Target, CTP/GMP synthase operon protein from Halobacteria: MSMDAIVAGPDEDDIGEALEAAGADVARVTGVLSRPTLEEAGVLEAELYVLTDVSEATTIPIVCDLNDEIRTVVYARETIPDFIKGQLDLAVDPQLMDAAVVADELTS

Starting minibinder: SYEELMEKLKEAIERGGSKEEILEIIRRLVEEPGVPIRFLLLKVNYYLSISYEDKEEAREFFRELEAEAEKIEAEQ

All structures and binding effects here were predicted by a model, and experiments might show otherwise.

## Trial 1

The binding prediction for alanine, phenylalanine, methionine and histidine in place of the binder's Leu41, Tyr46, Ile50 and Lys55, respectively, was a large loss. In the starting design, which remained the baseline, Tyr46 on helix 3 hydrogen-bonded to the backbone of target Leu88, and Lys55 on helix 4 formed a salt bridge with target Asp93. Removing the hydroxyl and the charge may have hurt, but the variant could not be placed reliably.

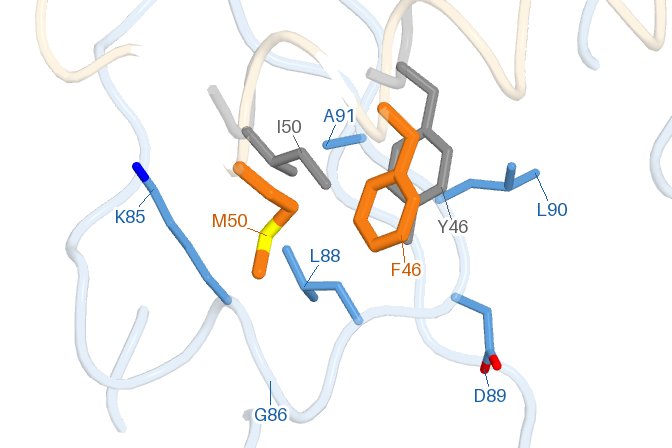
Phenylalanine in place of Tyr46 and methionine in place of Ile50 near target Lys85 and Leu88, with old side chains gray, new ones orange and target residues blue. In every panel, a dashed line is a polar contact in that particular model; the text counts only contacts that most of the models share.

## Trial 2

When the baseline received aspartate in place of Glu53 and tyrosines in place of Arg59 and Phe62, predicted binding declined sharply, leaving no dependable complex. On helix 4, Arg59 had paired with target Asp93 and hydrogen-bonded to target Gln95 and the Arg77 backbone, while Phe62 lay against target Leu96 and Met97. The tyrosines plausibly disrupted this polar network and its hydrophobic neighbor.

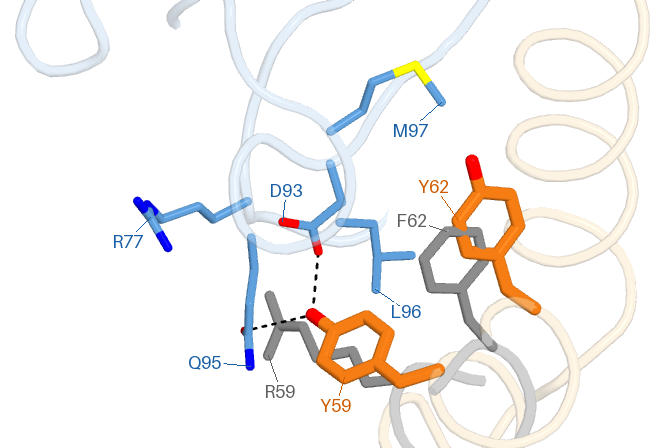
Tyrosines in place of Arg59 and Phe62, near target Asp93, Leu96 and Met97.

## Trial 3

With lysines in place of Arg38 and Phe39 and aspartate in place of Glu53, the design became a much tighter predicted binder and the new baseline. Lys39 on helix 3 formed a salt bridge with target Glu105, where phenylalanine had merely rested. Loop residue Asp53 gained a salt bridge with target Lys85 and a backbone hydrogen bond to target Thr79, despite the like charge of target Asp82 nearby. Lys38 only grazed target Val101, so the new charge pairs seemed the likelier contributors.

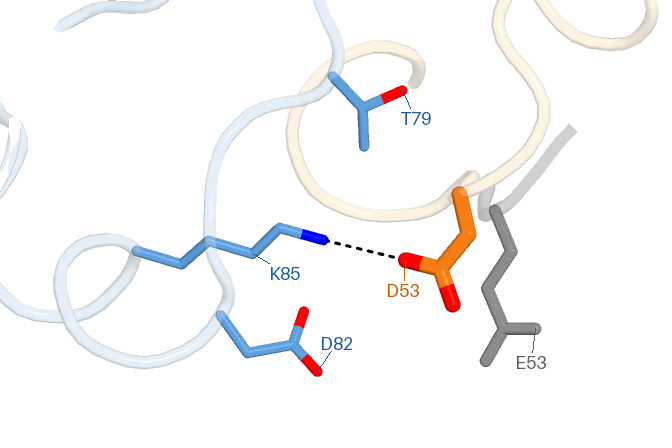
Aspartate in place of Glu53, near target Thr79, Asp82 and Lys85.

## Trial 4

For valine in place of Arg59, the direction of predicted binding was steeply downward. No reliable pose emerged, but a short, nonpolar side chain could not reproduce arginine's bonds to target Asp93 and the Arg77 backbone. This lone change isolated the importance of position 59.

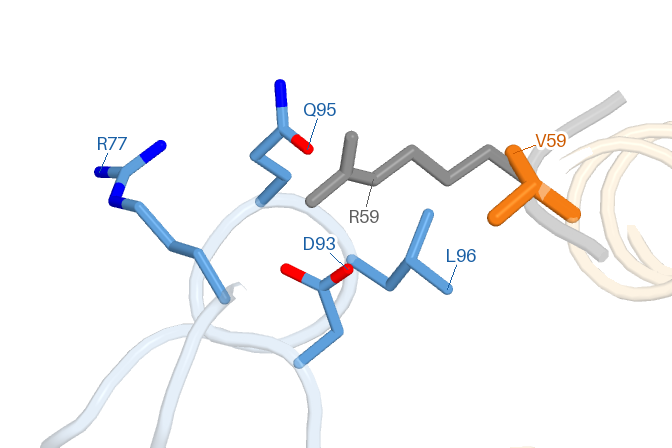
Valine in place of Arg59, near target Arg77, Asp93 and Gln95.

## Trial 5

The prediction for aspartate, lysine and isoleucine in place of Lys38, Arg59 and Arg63 was a large loss of binding. Arg63 had leaned on target Leu96, and the new contacts were uncertain. Keeping a positive charge at position 59 did not suffice in this combination, perhaps because lysine lacks arginine's broad hydrogen-bonding group.

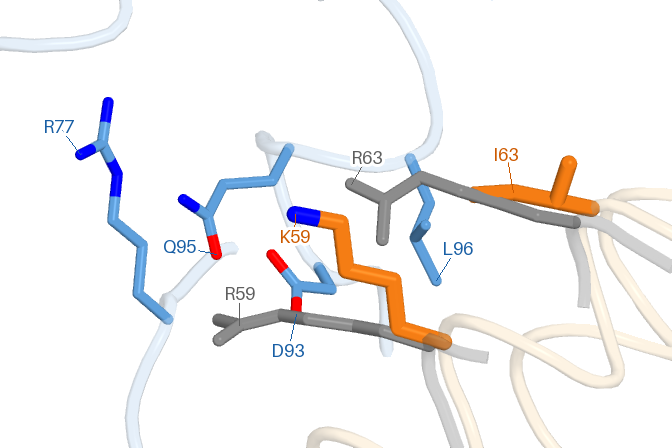
Lysine in place of Arg59 and isoleucine in place of Arg63, near target Asp93 and Leu96.

## Trial 6

When aspartate was introduced in place of Asn45, modelled binding improved greatly, and the change was carried forward. This helix 3 residue kept its hydrogen bond to the target's Asp93 backbone and extended its packing from target Val92 and Leu96 to Asp93 and Met97. Binder Leu41 also settled against target Met97, although Arg59 lost its hydrogen bond to target Gln95. A carboxylate may have accepted the backbone hydrogen bond more strongly without adding bulk.

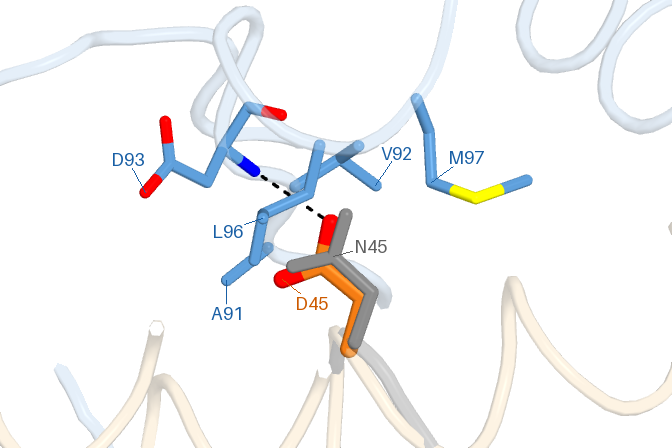
Aspartate in place of Asn45, near target Val92, Asp93, Leu96 and Met97.

## Trial 7

Once histidine, lysine and leucine stood in place of Lys39, Asp53 and Arg59, the design became a far weaker predicted binder. The salt bridges from these positions to target Glu105, Lys85 and Asp93 disappeared, and the binder shifted. Leu59 still met target Leu96, suggesting that hydrophobic contact could not make up for the lost charge pairing.

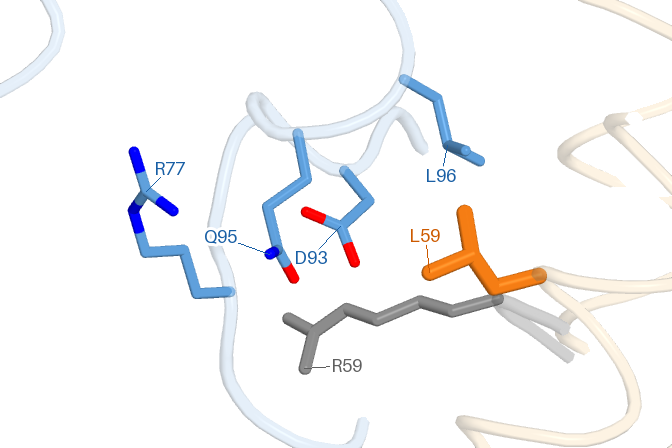
Leucine in place of Arg59, near target Asp93 and Leu96.

## Trial 8

Aspartate, valine, lysine and phenylalanine in place of Tyr46, Ile50, Arg59 and Arg63 sent predicted binding sharply downward. No trustworthy complex resulted. Besides removing Arg59, the changes traded a ring lying along target Asp89, Leu90 and Ala91 for a small acid that Asp89 may have repelled.

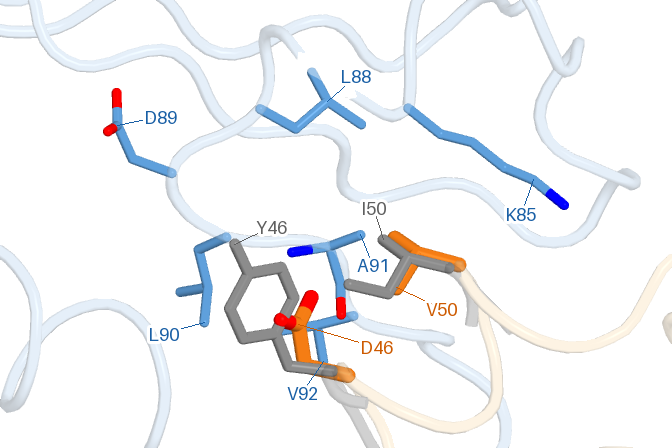
Aspartate in place of Tyr46 and valine in place of Ile50, overlaid on the earlier pose near target Lys85 and Asp89.

## Trial 9

A large binding loss was computed for valine, glutamate, arginine and methionine in place of Leu41, Asp45, Asp53 and Arg59. The binder's position was unresolved. Glutamate may have been too long for the Asp45 site, while the changes at 53 and 59 removed charge partners of target Lys85 and Asp93.

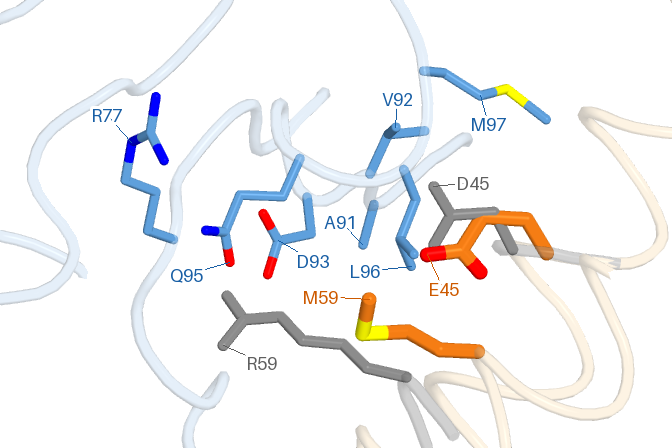
Glutamate in place of Asp45 and methionine in place of Arg59, near target Val92, Asp93 and Leu96.

## Trial 10

When arginine, serine and histidine were put in place of Lys39, Asp45 and Tyr46, predicted binding declined. Arg39 preserved the salt bridge to target Glu105, and His46 hydrogen-bonded to the backbone of target Ala91. Ser45, however, only brushed the surface and lacked the bond to the target's Asp93 backbone, making it a plausible cause.

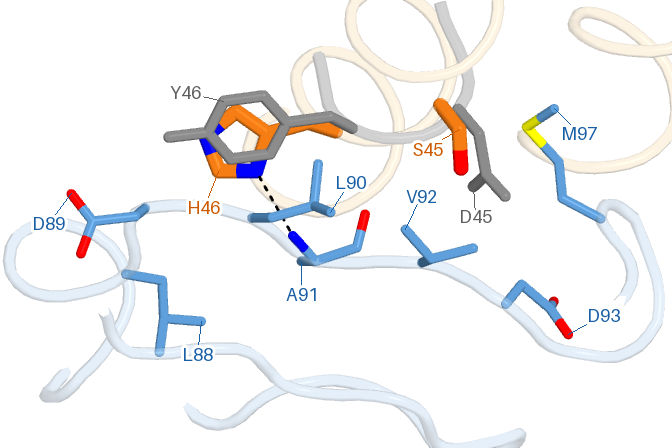
Serine in place of Asp45 and histidine in place of Tyr46, near target Leu90, Ala91 and Asp93.

## Trial 11

With glutamate, alanine, histidine and arginine in place of Pro33, Asp45, Tyr46 and Lys71, the design became a much weaker binder in the model. Positions 33 and 71 made no lasting target contact, and His46 again bonded to target Ala91. Ala45 touched target Leu96 and Met97 but lost the hydrogen bond to Asp93, again suggesting that aspartate mattered.

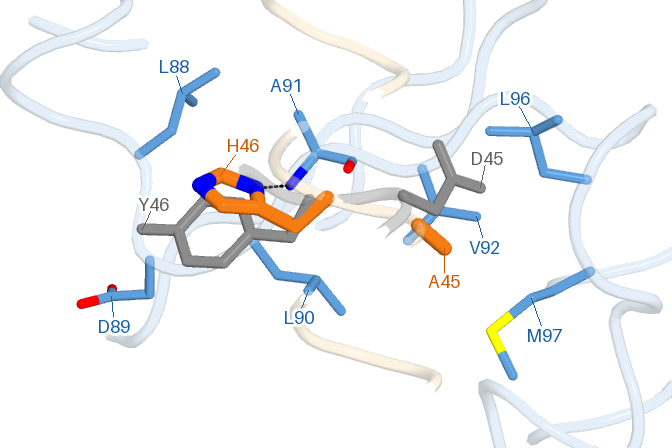
Alanine in place of Asp45 and histidine in place of Tyr46, near target Ala91, Leu96 and Met97.

## Trial 12

Alanine, histidine, methionine and leucine in place of Gly17, Tyr46, Ile50 and Phe61 moved predicted binding upward, setting a new baseline. His46 hydrogen-bonded to the target backbone at Ala91, whereas tyrosine had used Leu88 and Asp89. The flexible Met50 reached target Ala91 and made a backbone hydrogen bond to target Lys85. Ala17 and Leu61 had no persistent target contact. No change could be credited alone, but histidine was evidently compatible with a gain when Asp45 stayed.

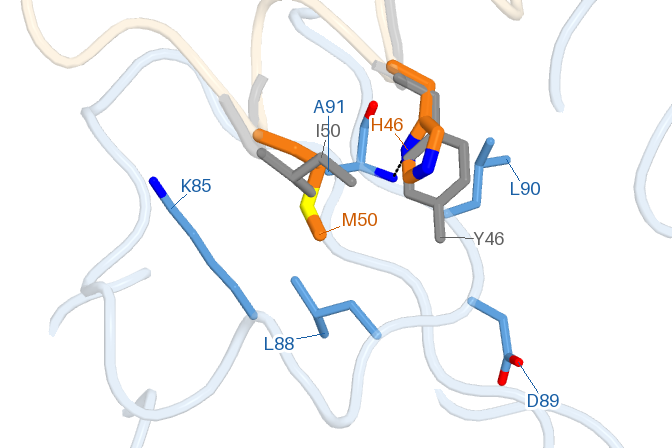
Histidine in place of Tyr46 and methionine in place of Ile50, near target Lys85, Leu90 and Ala91.

## Trial 13

The binding prediction for histidine in place of Lys55 was a loss. Lysine had lain along target Glu78 and Thr79 and formed a salt bridge with target Asp93. Histidine, shorter and mostly neutral, only skimmed target Arg77 and Thr79, implying that both reach and charge were useful here.

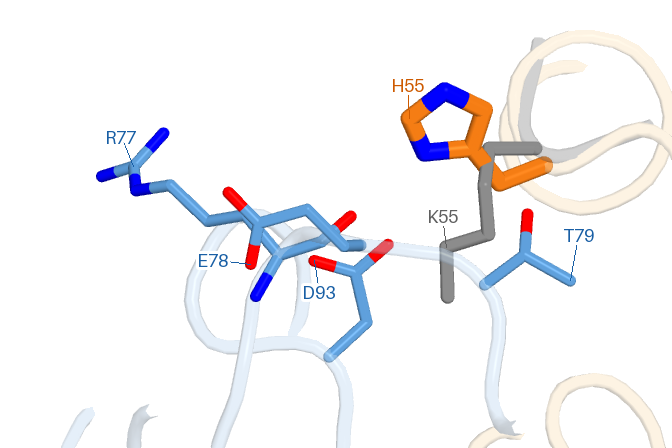
Histidine in place of Lys55, near target Glu78, Thr79 and Asp93.

## Trial 14

When the baseline received glutamate, serine, isoleucine and tyrosine in place of Leu42, Asp53, Arg59 and Phe62, computed binding fell steeply, with no credible pose. Leu42 on helix 3 had nestled against target Val92, Met97 and Glu105, a hydrophobic and acidic setting probably unsuited to glutamate. Losing Arg59 could also have explained the result.

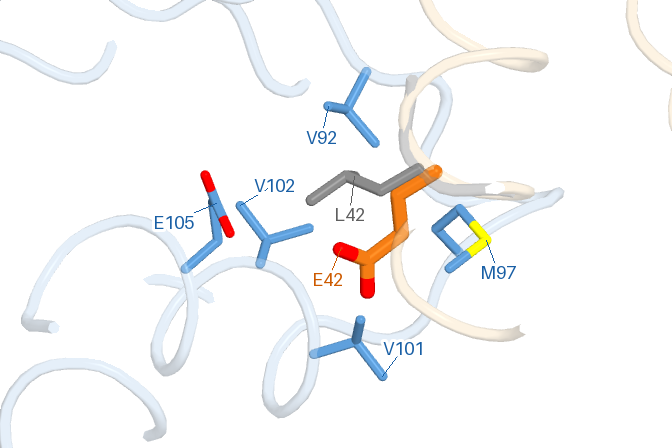
Glutamate in place of Leu42, overlaid on the earlier pose near target Val92, Met97 and Glu105.

## Trial 15

Once it carried tyrosines in place of Leu41 and His46, isoleucine in place of Met50 and methionine in place of Arg59, the design became a far weaker predicted binder. Tyr41 still touched target Met97, and positions 46 and 50 largely resumed their earlier contacts. Met59 kept the packing against target Gln95 and Leu96 but lost the bonds to Arg77 and Asp93, probably the larger cost.

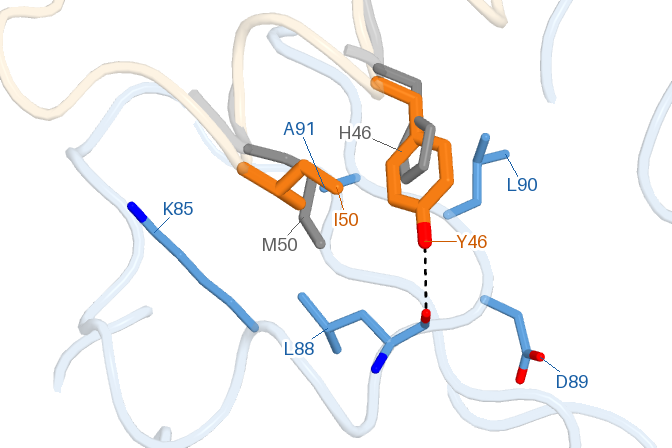
Tyrosine in place of His46 and isoleucine in place of Met50, near target Lys85, Leu88 and Ala91.

## Trial 16

For methionine, tyrosine and isoleucine in place of Leu42, Ser49 and Phe62, expected binding moved strongly downward. Met42 added target Val102, and Tyr49 reached the target backbone at Ala76 and Glu78, so the contacts did not readily explain the drop. Binder positions 41 and 62 both lost their packing against target Met97, which may have outweighed those additions.

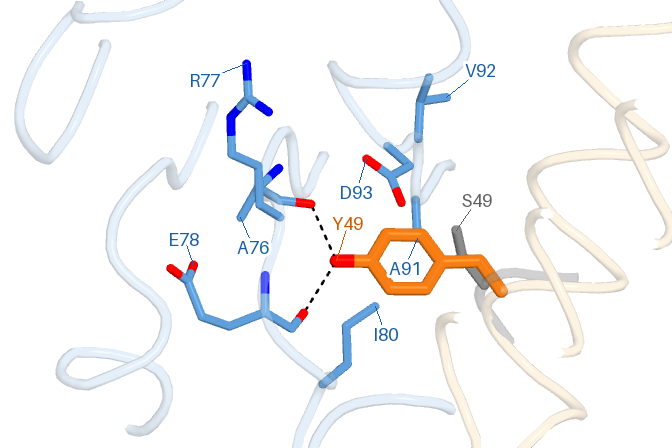
Tyrosine in place of Ser49, near target Ala76, Glu78, Ile80 and Ala91.

## Trial 17

The prediction for phenylalanine, tyrosine and phenylalanine in place of Lys39, His46 and Ser49 was a large loss of binding. The binder adopted a different pose, with Phe39 near target Arg35 and Ile62 and Tyr46 near target Val54 and Phe83. Losing the salt bridge to target Glu105 and adding bulk beside target Ala91 may have disfavored the original site.

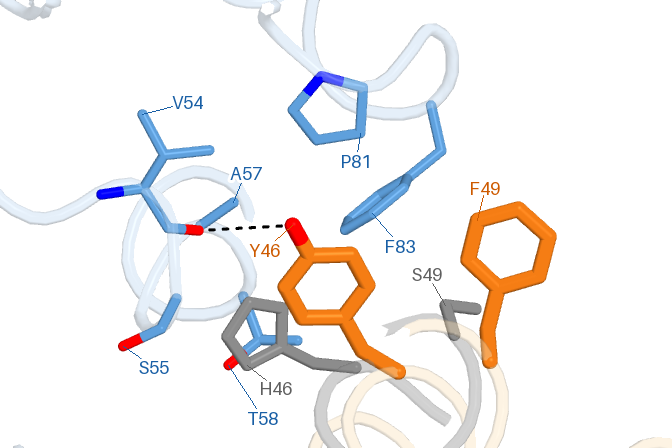
Tyrosine in place of His46 and phenylalanine in place of Ser49, with the old binder overlaid on the new pose and target Val54, Pro81 and Phe83 drawn.

## Trial 18

When arginines were introduced in place of His46 and Phe62, with glutamate in place of Arg59, predicted binding declined greatly. No convincing complex was found. Glu59 would probably have repelled target Asp93, and Arg62 would have brought charge to the nonpolar target residues Leu96 and Met97.

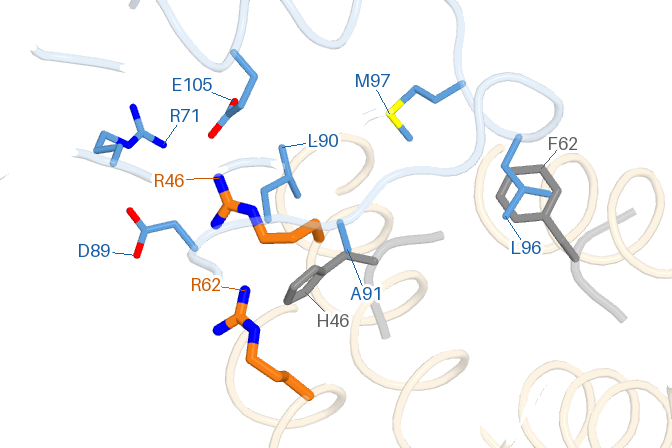
Arginines in place of His46 and Phe62, near target Leu90, Ala91, Leu96 and Met97.

## Trial 19

With lysine, asparagine and glutamate in place of Asp45, Ser49 and Phe62, the design became a much weaker predicted binder. Its placement was uncertain, but lysine could not accept a hydrogen bond from the target's Asp93 backbone, and glutamate was presumably poor cover for target Leu96 and Met97.

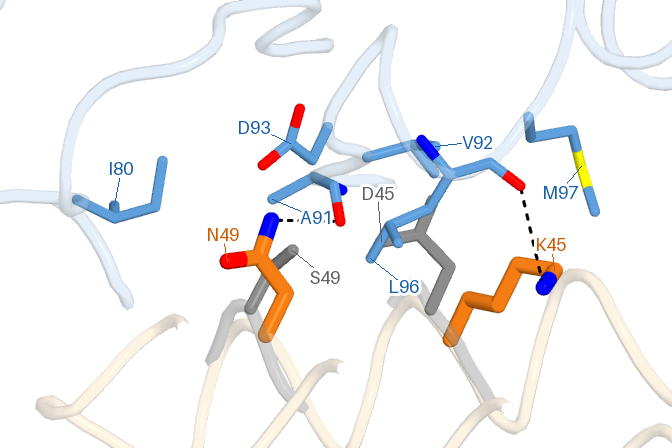
Lysine in place of Asp45 and asparagine in place of Ser49, near target Ala91, Val92 and Asp93.

## Final design

The best design combined the changes from trials 3, 6 and 12 and was predicted to bind far better than the start, with a confidently modelled interface.

Final sequence: SYEELMEKLKEAIERGASKEEILEIIRRLVEEPGVPIKKLLLKVDHYLSMSYDDKEEARELFRELEAEAEKIEAEQ

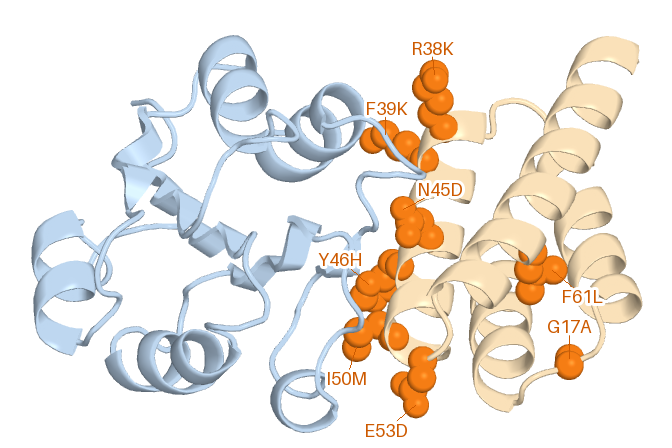
The final complex, with the target pale blue, the binder pale orange and side chains that differ from the start as orange spheres.

The predictions favored a binder that covered the target's Leu90 to Met97 segment and paired with the surrounding charges. Single changes gave the firmest support: aspartate at binder position 45 for the backbone of target Asp93, and the long, positive Arg59 and Lys55 for its side chain. Combined changes suggested a positive residue at 39 facing target Glu105, hydrophobic Leu41, Leu42 and Phe62 around target Met97, His46, Met50 and a small Ser49 beside target Ala91, and Asp53 in the loop.

The predictions disfavored every variant that replaced Arg59 or Asp45. They also weighed against aromatic bulk at binder position 49, charge at 42 and any tested replacement of Phe62, although these were seen only alongside other changes.